Student: The target is an alpha/beta hydrolase family protein from Actinomycetes. The site consists of several loops and neighbouring helical segments, and the binder is a 67-residue minibinder.

Target sequence: MADQNRFEADPARVAIVLPGAYYTPARPLLHFARAVLLARGWTVQEVWWEPRALSDRAAASGWVCDQAVAALDQEKAERLLLVGKSLGTFAAPVAVERNLPAIWLTPLCGERHVTGALTATTAPTLLVGGTGDPTWNGDLARSTKAQVLEIPGADHGLETKADPVNSADILREVVATVDGFVARL

Starting binder: SKLEELFKGISTYEEFNENAEKIAAEAKKNGFTREEAMDIMAKYLKDYLDAGELDLALRDLDRYLDR

Tutor: None of these binders has been made or tested, so every structure and outcome is a prediction. Each step is compared with the best design so far.

Student: Binder Arg63, on helix 4, forms a salt bridge with target Glu111 but also lies against the like-charged target Arg57. Does Arg63Leu favour or disfavour binding?

Tutor: It strongly disfavours predicted binding, and the binder has no reliable placement. The salt bridge may matter more than the repulsion. Arg63 stays.

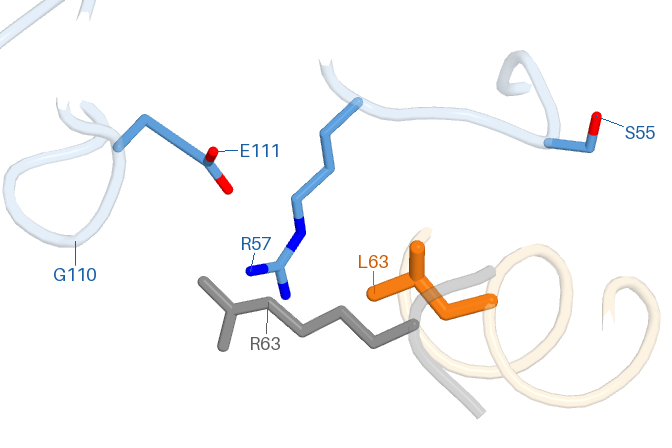
Arg63Leu, with the old side chain gray, the new one orange, and target Ser55, Arg57 and Glu111 blue. Dashes in these pictures mark polar contacts in a single prediction; the description keeps to bonds found in a majority of the models.

Student: Binder Leu56, also on helix 4, rests against target Pro134 and His156. Is Leu56Pro worth pursuing?

Tutor: No, it is predicted to bind far worse, with no convincing complex. Proline lacks a backbone NH and probably distorts this interface helix.

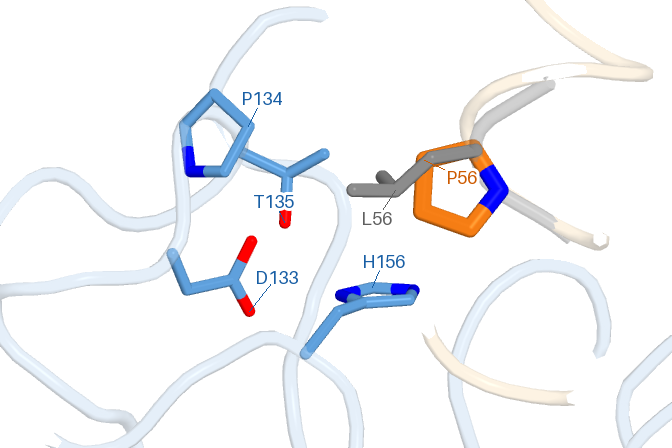
Leu56Pro, overlaid on the earlier pose, near target Pro134 and His156.

Student: Binder Arg59, on helix 4, touches target Thr135, and its backbone hydrogen-bonds to target Arg57. Is Arg59Leu likely to strengthen binding?

Tutor: Yes, the prediction improves. Leucine keeps the backbone bond and meets target Leu108, while binder Glu35 gains a salt bridge with target Arg52. A nonpolar side chain probably suits this spot, between a leucine and an arginine, better than another positive charge. Leu59 is carried forward.

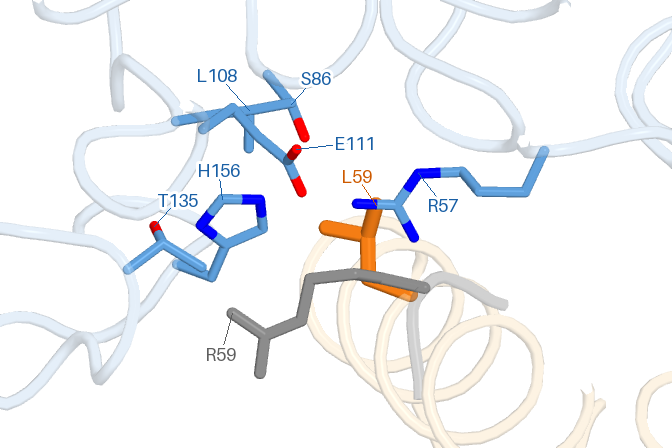
Arg59Leu among target Arg57, Leu108 and Thr135.

Student: What would you expect from Leu56Trp, replacing the leucine against target Pro134 and His156?

Tutor: Expect much weaker binding. No dependable pose emerges, perhaps because the bulky indole cannot fit where leucine does.

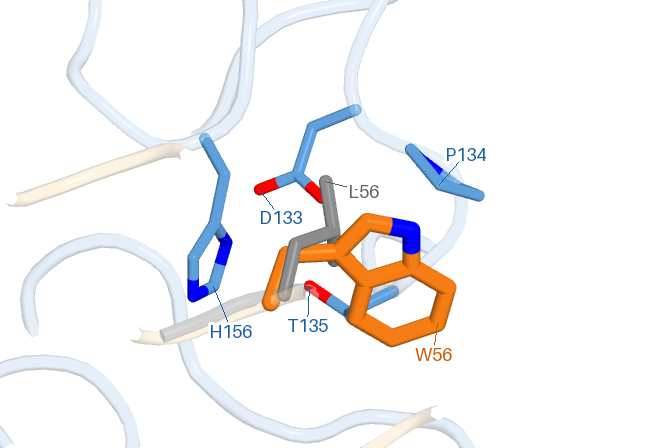
Leu56Trp beside target Pro134, Thr135 and His156.

Student: Binder Arg34, on helix 3, contacts target Ser55. Does Arg34Met favour binding or disfavour it?

Tutor: Neither, by the prediction. Methionine still touches target Ser55, and binder Met41 picks up target Tyr22. The positive charge seems dispensable, but with no gain, the arginine stays.

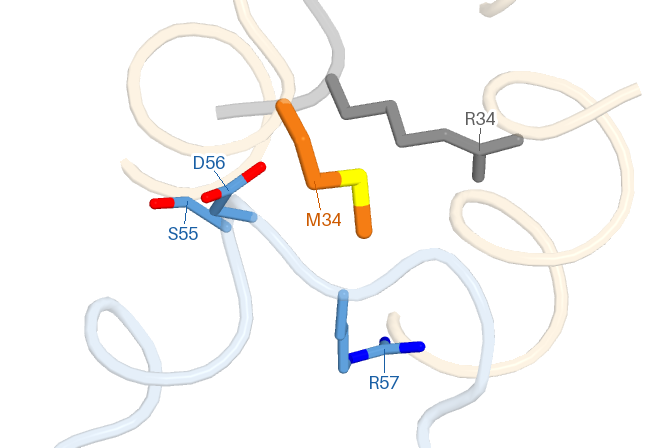
Arg34Met near target Ser55, Asp56 and Arg57.

Student: Binder Asp55, on helix 4, nestles against target Gly20, Ala21 and Tyr22, and hydrogen-bonds to the backbone of target Ala21, Tyr22 and Tyr23. Is Asp55Gly worth pursuing?

Tutor: No, modelled binding is worse. Glycine only grazes target Ala21 and Tyr22. A run of backbone NH groups is a natural home for a carboxylate, so losing those bonds is the likely cost.

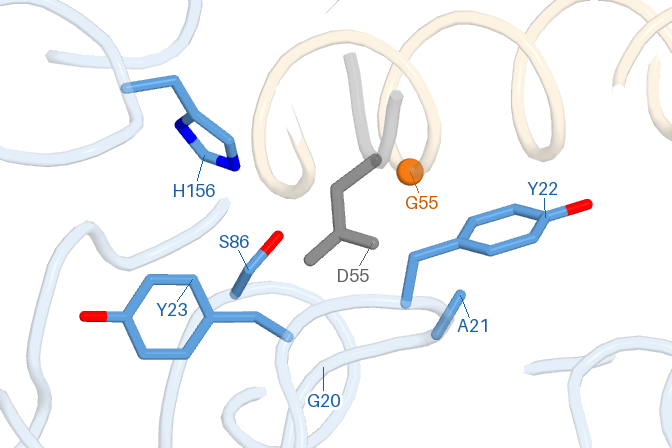
Asp55Gly by target Gly20, Ala21, Tyr22 and Tyr23.

Student: Binder Asp62, on helix 4, makes a salt bridge with target Arg57. Is Asp62Ser likely to strengthen binding?

Tutor: No, it is predicted to be about neutral. Serine makes no lasting target contact, and binder Glu35 loses its bridge to target Arg52. Those ion pairs apparently add little overall. The change is not kept.

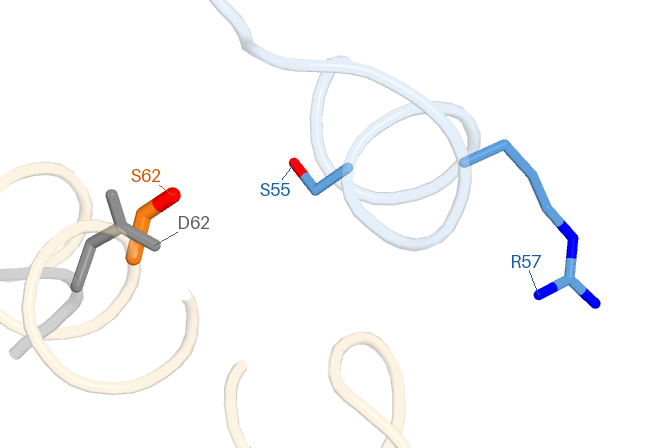
Asp62Ser with target Ser55 and Arg57.

Student: Back at the binder leucine touching target Pro134 and His156, what should I expect from Leu56Asn?

Tutor: Expect weaker binding. Asparagine keeps target His156 but loses Pro134. Together with proline and tryptophan, this suggests that the position needs a medium-sized, nonpolar residue comfortable in a helix.

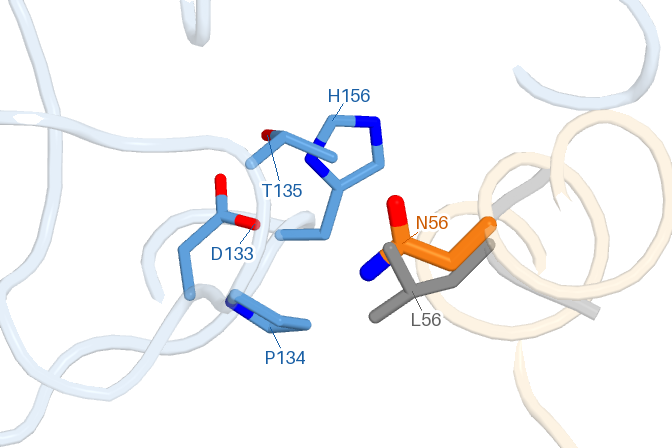
Leu56Asn next to target Pro134 and His156.

Student: Binder Leu59 sits against target Leu108, with its backbone bonded to target Arg57. Is Leu59Trp favourable or unfavourable?

Tutor: Unfavourable, as computed, although tryptophan keeps both contacts and adds packing with target Arg57 and Phe90. Binder Arg63 also ends up near target Arg57, so crowding or repulsion may outweigh the extra contact.

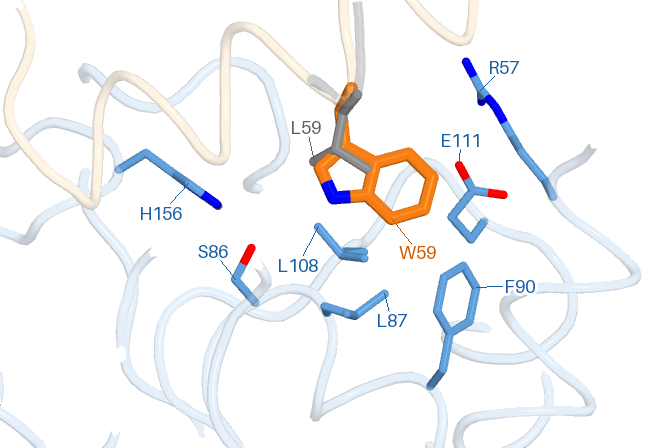
Leu59Trp among target Arg57, Phe90 and Leu108.

Student: Binder Tyr13, on helix 2, only brushes target Pro134. Is Tyr13Glu a step worth taking?

Tutor: No, it is predicted to bind worse. The glutamate lies near target Asp155, and binder Glu53 loses its salt bridge with target Lys161. Binder Asp50 and Glu53 already border that acidic patch, so another negative charge probably adds repulsion.

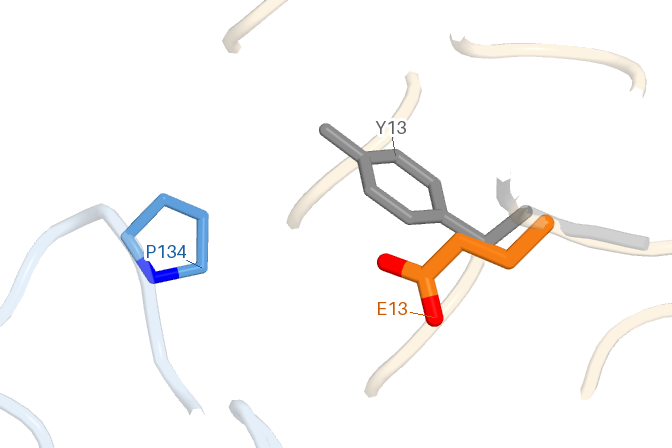
Tyr13Glu and target Pro134.

Student: Binder Leu54, on helix 4, leans on target Tyr22. Is Leu54Tyr likely to tighten binding?

Tutor: No, predicted binding is much weaker. The new ring still meets target Tyr22, but binder Ala42 loses its contact with that residue. The larger side chain may disrupt how helices 3 and 4 fit around it.

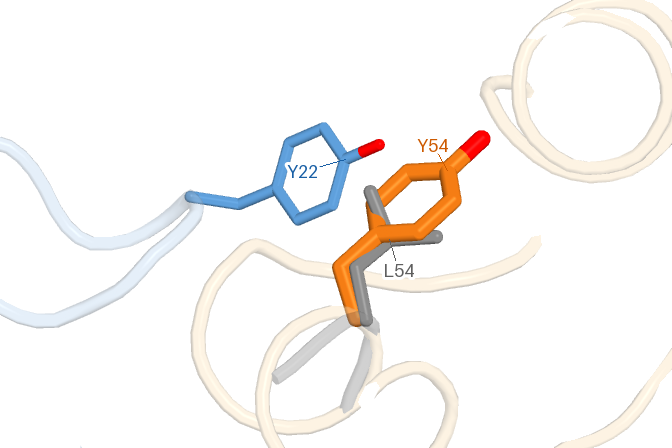
Leu54Tyr beside target Tyr22.

Student: Binder Leu58, a turn along, also touches target Tyr22. What would you expect from Leu58Ala?

Tutor: Expect roughly unchanged binding. Alanine still reaches that tyrosine, and binder Asp39 gains contact with target Arg52. Bulk seems optional here, though the best design so far keeps leucine.

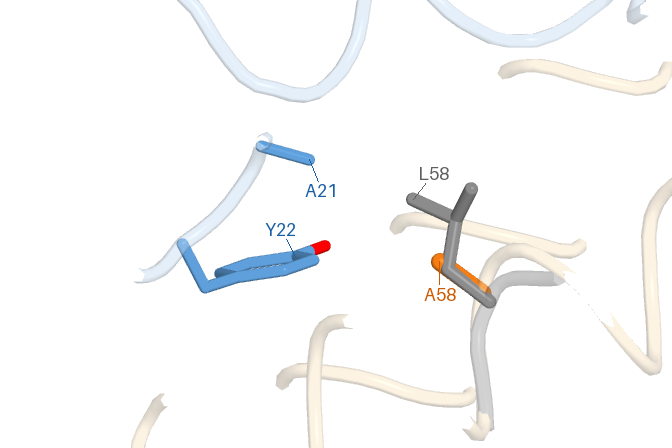
Leu58Ala near target Ala21 and Tyr22.

Student: Does Asp55Phe, replacing the aspartate bonded to the target backbone from Ala21 to Tyr23, favour or disfavour binding?

Tutor: It heavily disfavours binding in the prediction. The ring touches target Ala21, Leu54, Leu108 and His156, but the hydrogen bonds vanish, and helix 3 loses contacts with target Arg52 and Tyr22. Nonpolar packing apparently cannot replace the carboxylate.

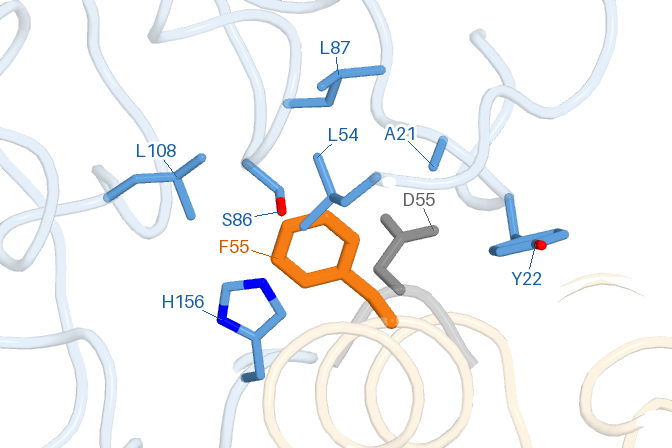
Asp55Phe among target Ala21, Leu54, Leu108 and His156.

Student: Is Asp55Ile, at that same stretch of target backbone, worth pursuing?

Tutor: No, computed binding is far worse, and the binder finds no settled position. Isoleucine probably covers the backbone NH groups without giving them a bonding partner.

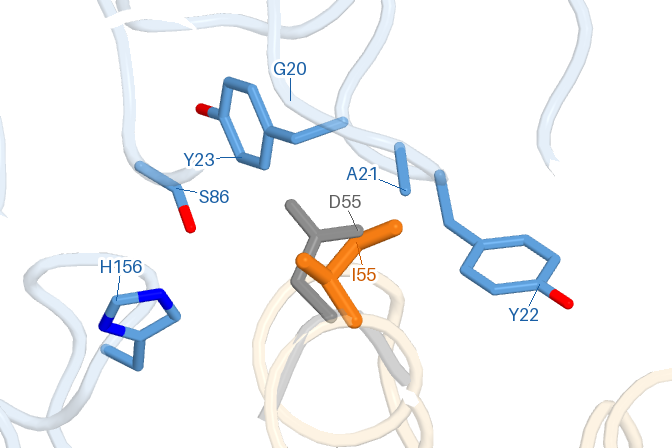
Asp55Ile, overlaid on the earlier pose, by target Ala21, Tyr22 and Tyr23.

Student: Binder Asp62 still pairs with target Arg57. Is Asp62Tyr likely to strengthen binding?

Tutor: No, the prediction is about the same, so it is not adopted. Tyrosine lies along target Leu54, Ser55 and Arg57 and hydrogen-bonds to the backbone of that leucine. These contacts may merely offset the cost of losing the charge and accommodating a ring.

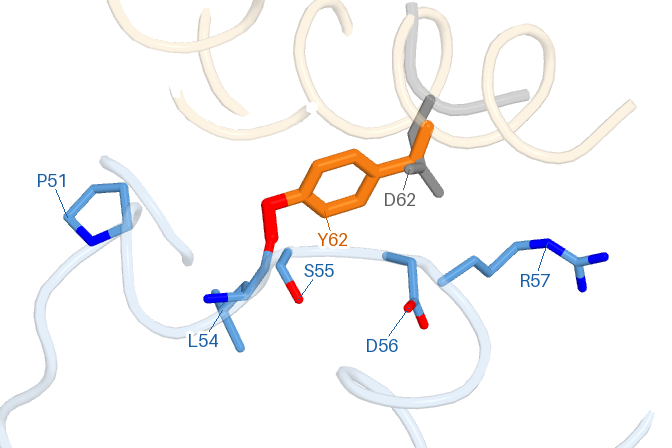
Asp62Tyr alongside target Leu54, Ser55 and Arg57.

Student: What would you expect if Asp55Glu lengthened the side chain that bonds to target Ala21, Tyr22 and Tyr23?

Tutor: Expect much weaker binding. Glutamate bonds to target Ser86 and the backbone of Ala21 and Leu87, but gives up Tyr22 and Tyr23. The charge is the same, so the extra methylene probably pushes the carboxylate out of register with the loop.

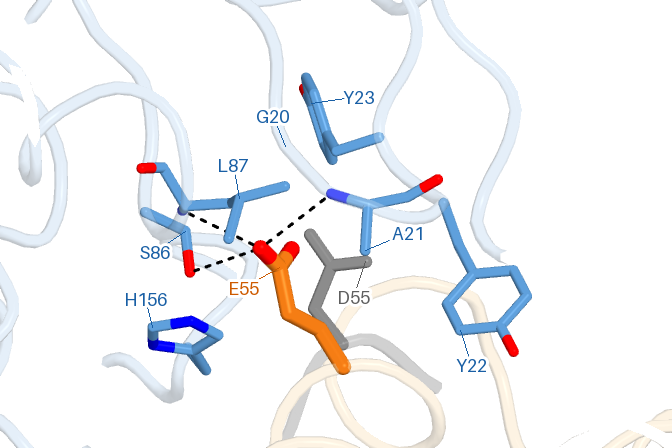
Asp55Glu with target Ala21, Tyr22, Ser86 and Leu87.

Student: Asp62Thr replaces the binder's salt-bridge partner for target Arg57. Does it favour or disfavour binding?

Tutor: It favours predicted binding. Threonine fits against target Ser55 and Arg57, and binder Met41 gains contact with target Tyr22. Since serine and tyrosine are both neutral, a compact branched side chain may supply packing that serine lacks without tyrosine's bulk. Thr62 joins Leu59 in the best design so far.

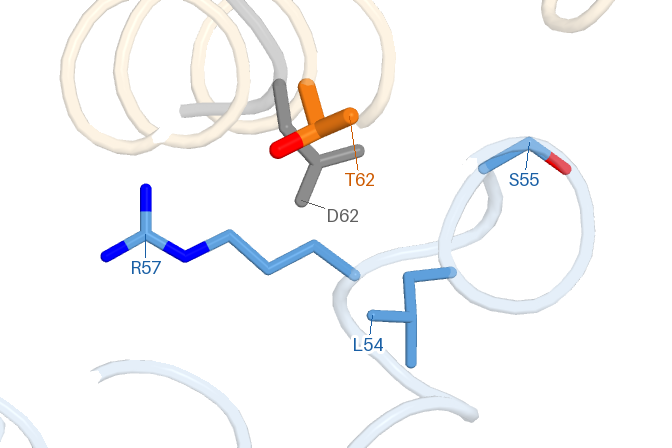
Asp62Thr near target Leu54, Ser55 and Arg57.

Student: Binder Arg34 now touches target Ser55 and Asp56. Is Arg34Asn worth pursuing?

Tutor: Yes, it is predicted to bind better, and it is kept. Asparagine stays against target Ser55 and hydrogen-bonds to its backbone. Binder Asp55 also gains a bond to target Ser86, and binder Leu59 settles against target Arg57. Methionine removes the same charge without benefit, so the short polar side chain's new bond is a plausible reason.

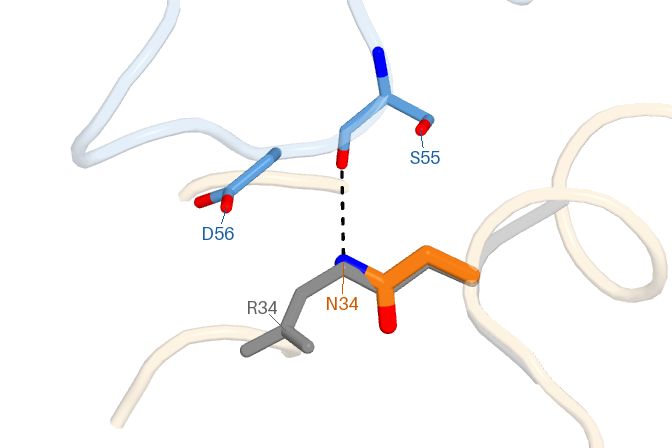
Arg34Asn beside target Ser55 and Asp56.

Student: Which design is best overall?

Tutor: The one with Arg34Asn, Arg59Leu and Asp62Thr. It is predicted to bind far better than the start, with a confidently modelled interface.

Final binder: SKLEELFKGISTYEEFNENAEKIAAEAKKNGFTNEEAMDIMAKYLKDYLDAGELDLALLDLTRYLDR

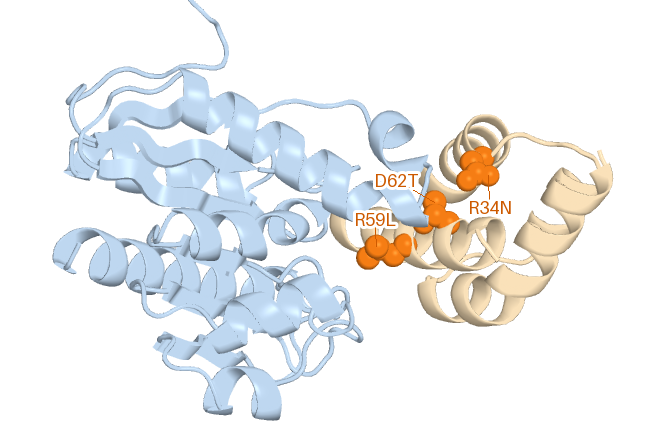
The final complex, with the target pale blue, the binder pale orange, and the side chains that differ from the start as orange spheres.

Student: So what does this target want from a binder?

Tutor: The predictions favour an interface carried by helix 4, with aspartate at binder position 55 bonding to the target backbone from Ala21 to Tyr23. Even glutamate is a poor substitute. Around it, they favour leucines: binder 54 against target Tyr22, binder 56 against target Pro134 and His156, and binder 59 against target Leu108. Binder position 58 tolerates alanine.

Near target Ser55, they prefer compact polar side chains, threonine at binder 62 and asparagine at binder 34. They also favour keeping binder Arg63, which pairs with target Glu111 in the starting design.

They argue against large aromatics at binder positions 54, 55, 56 and 59, proline or asparagine at 56, and extra negative charge near target Asp155.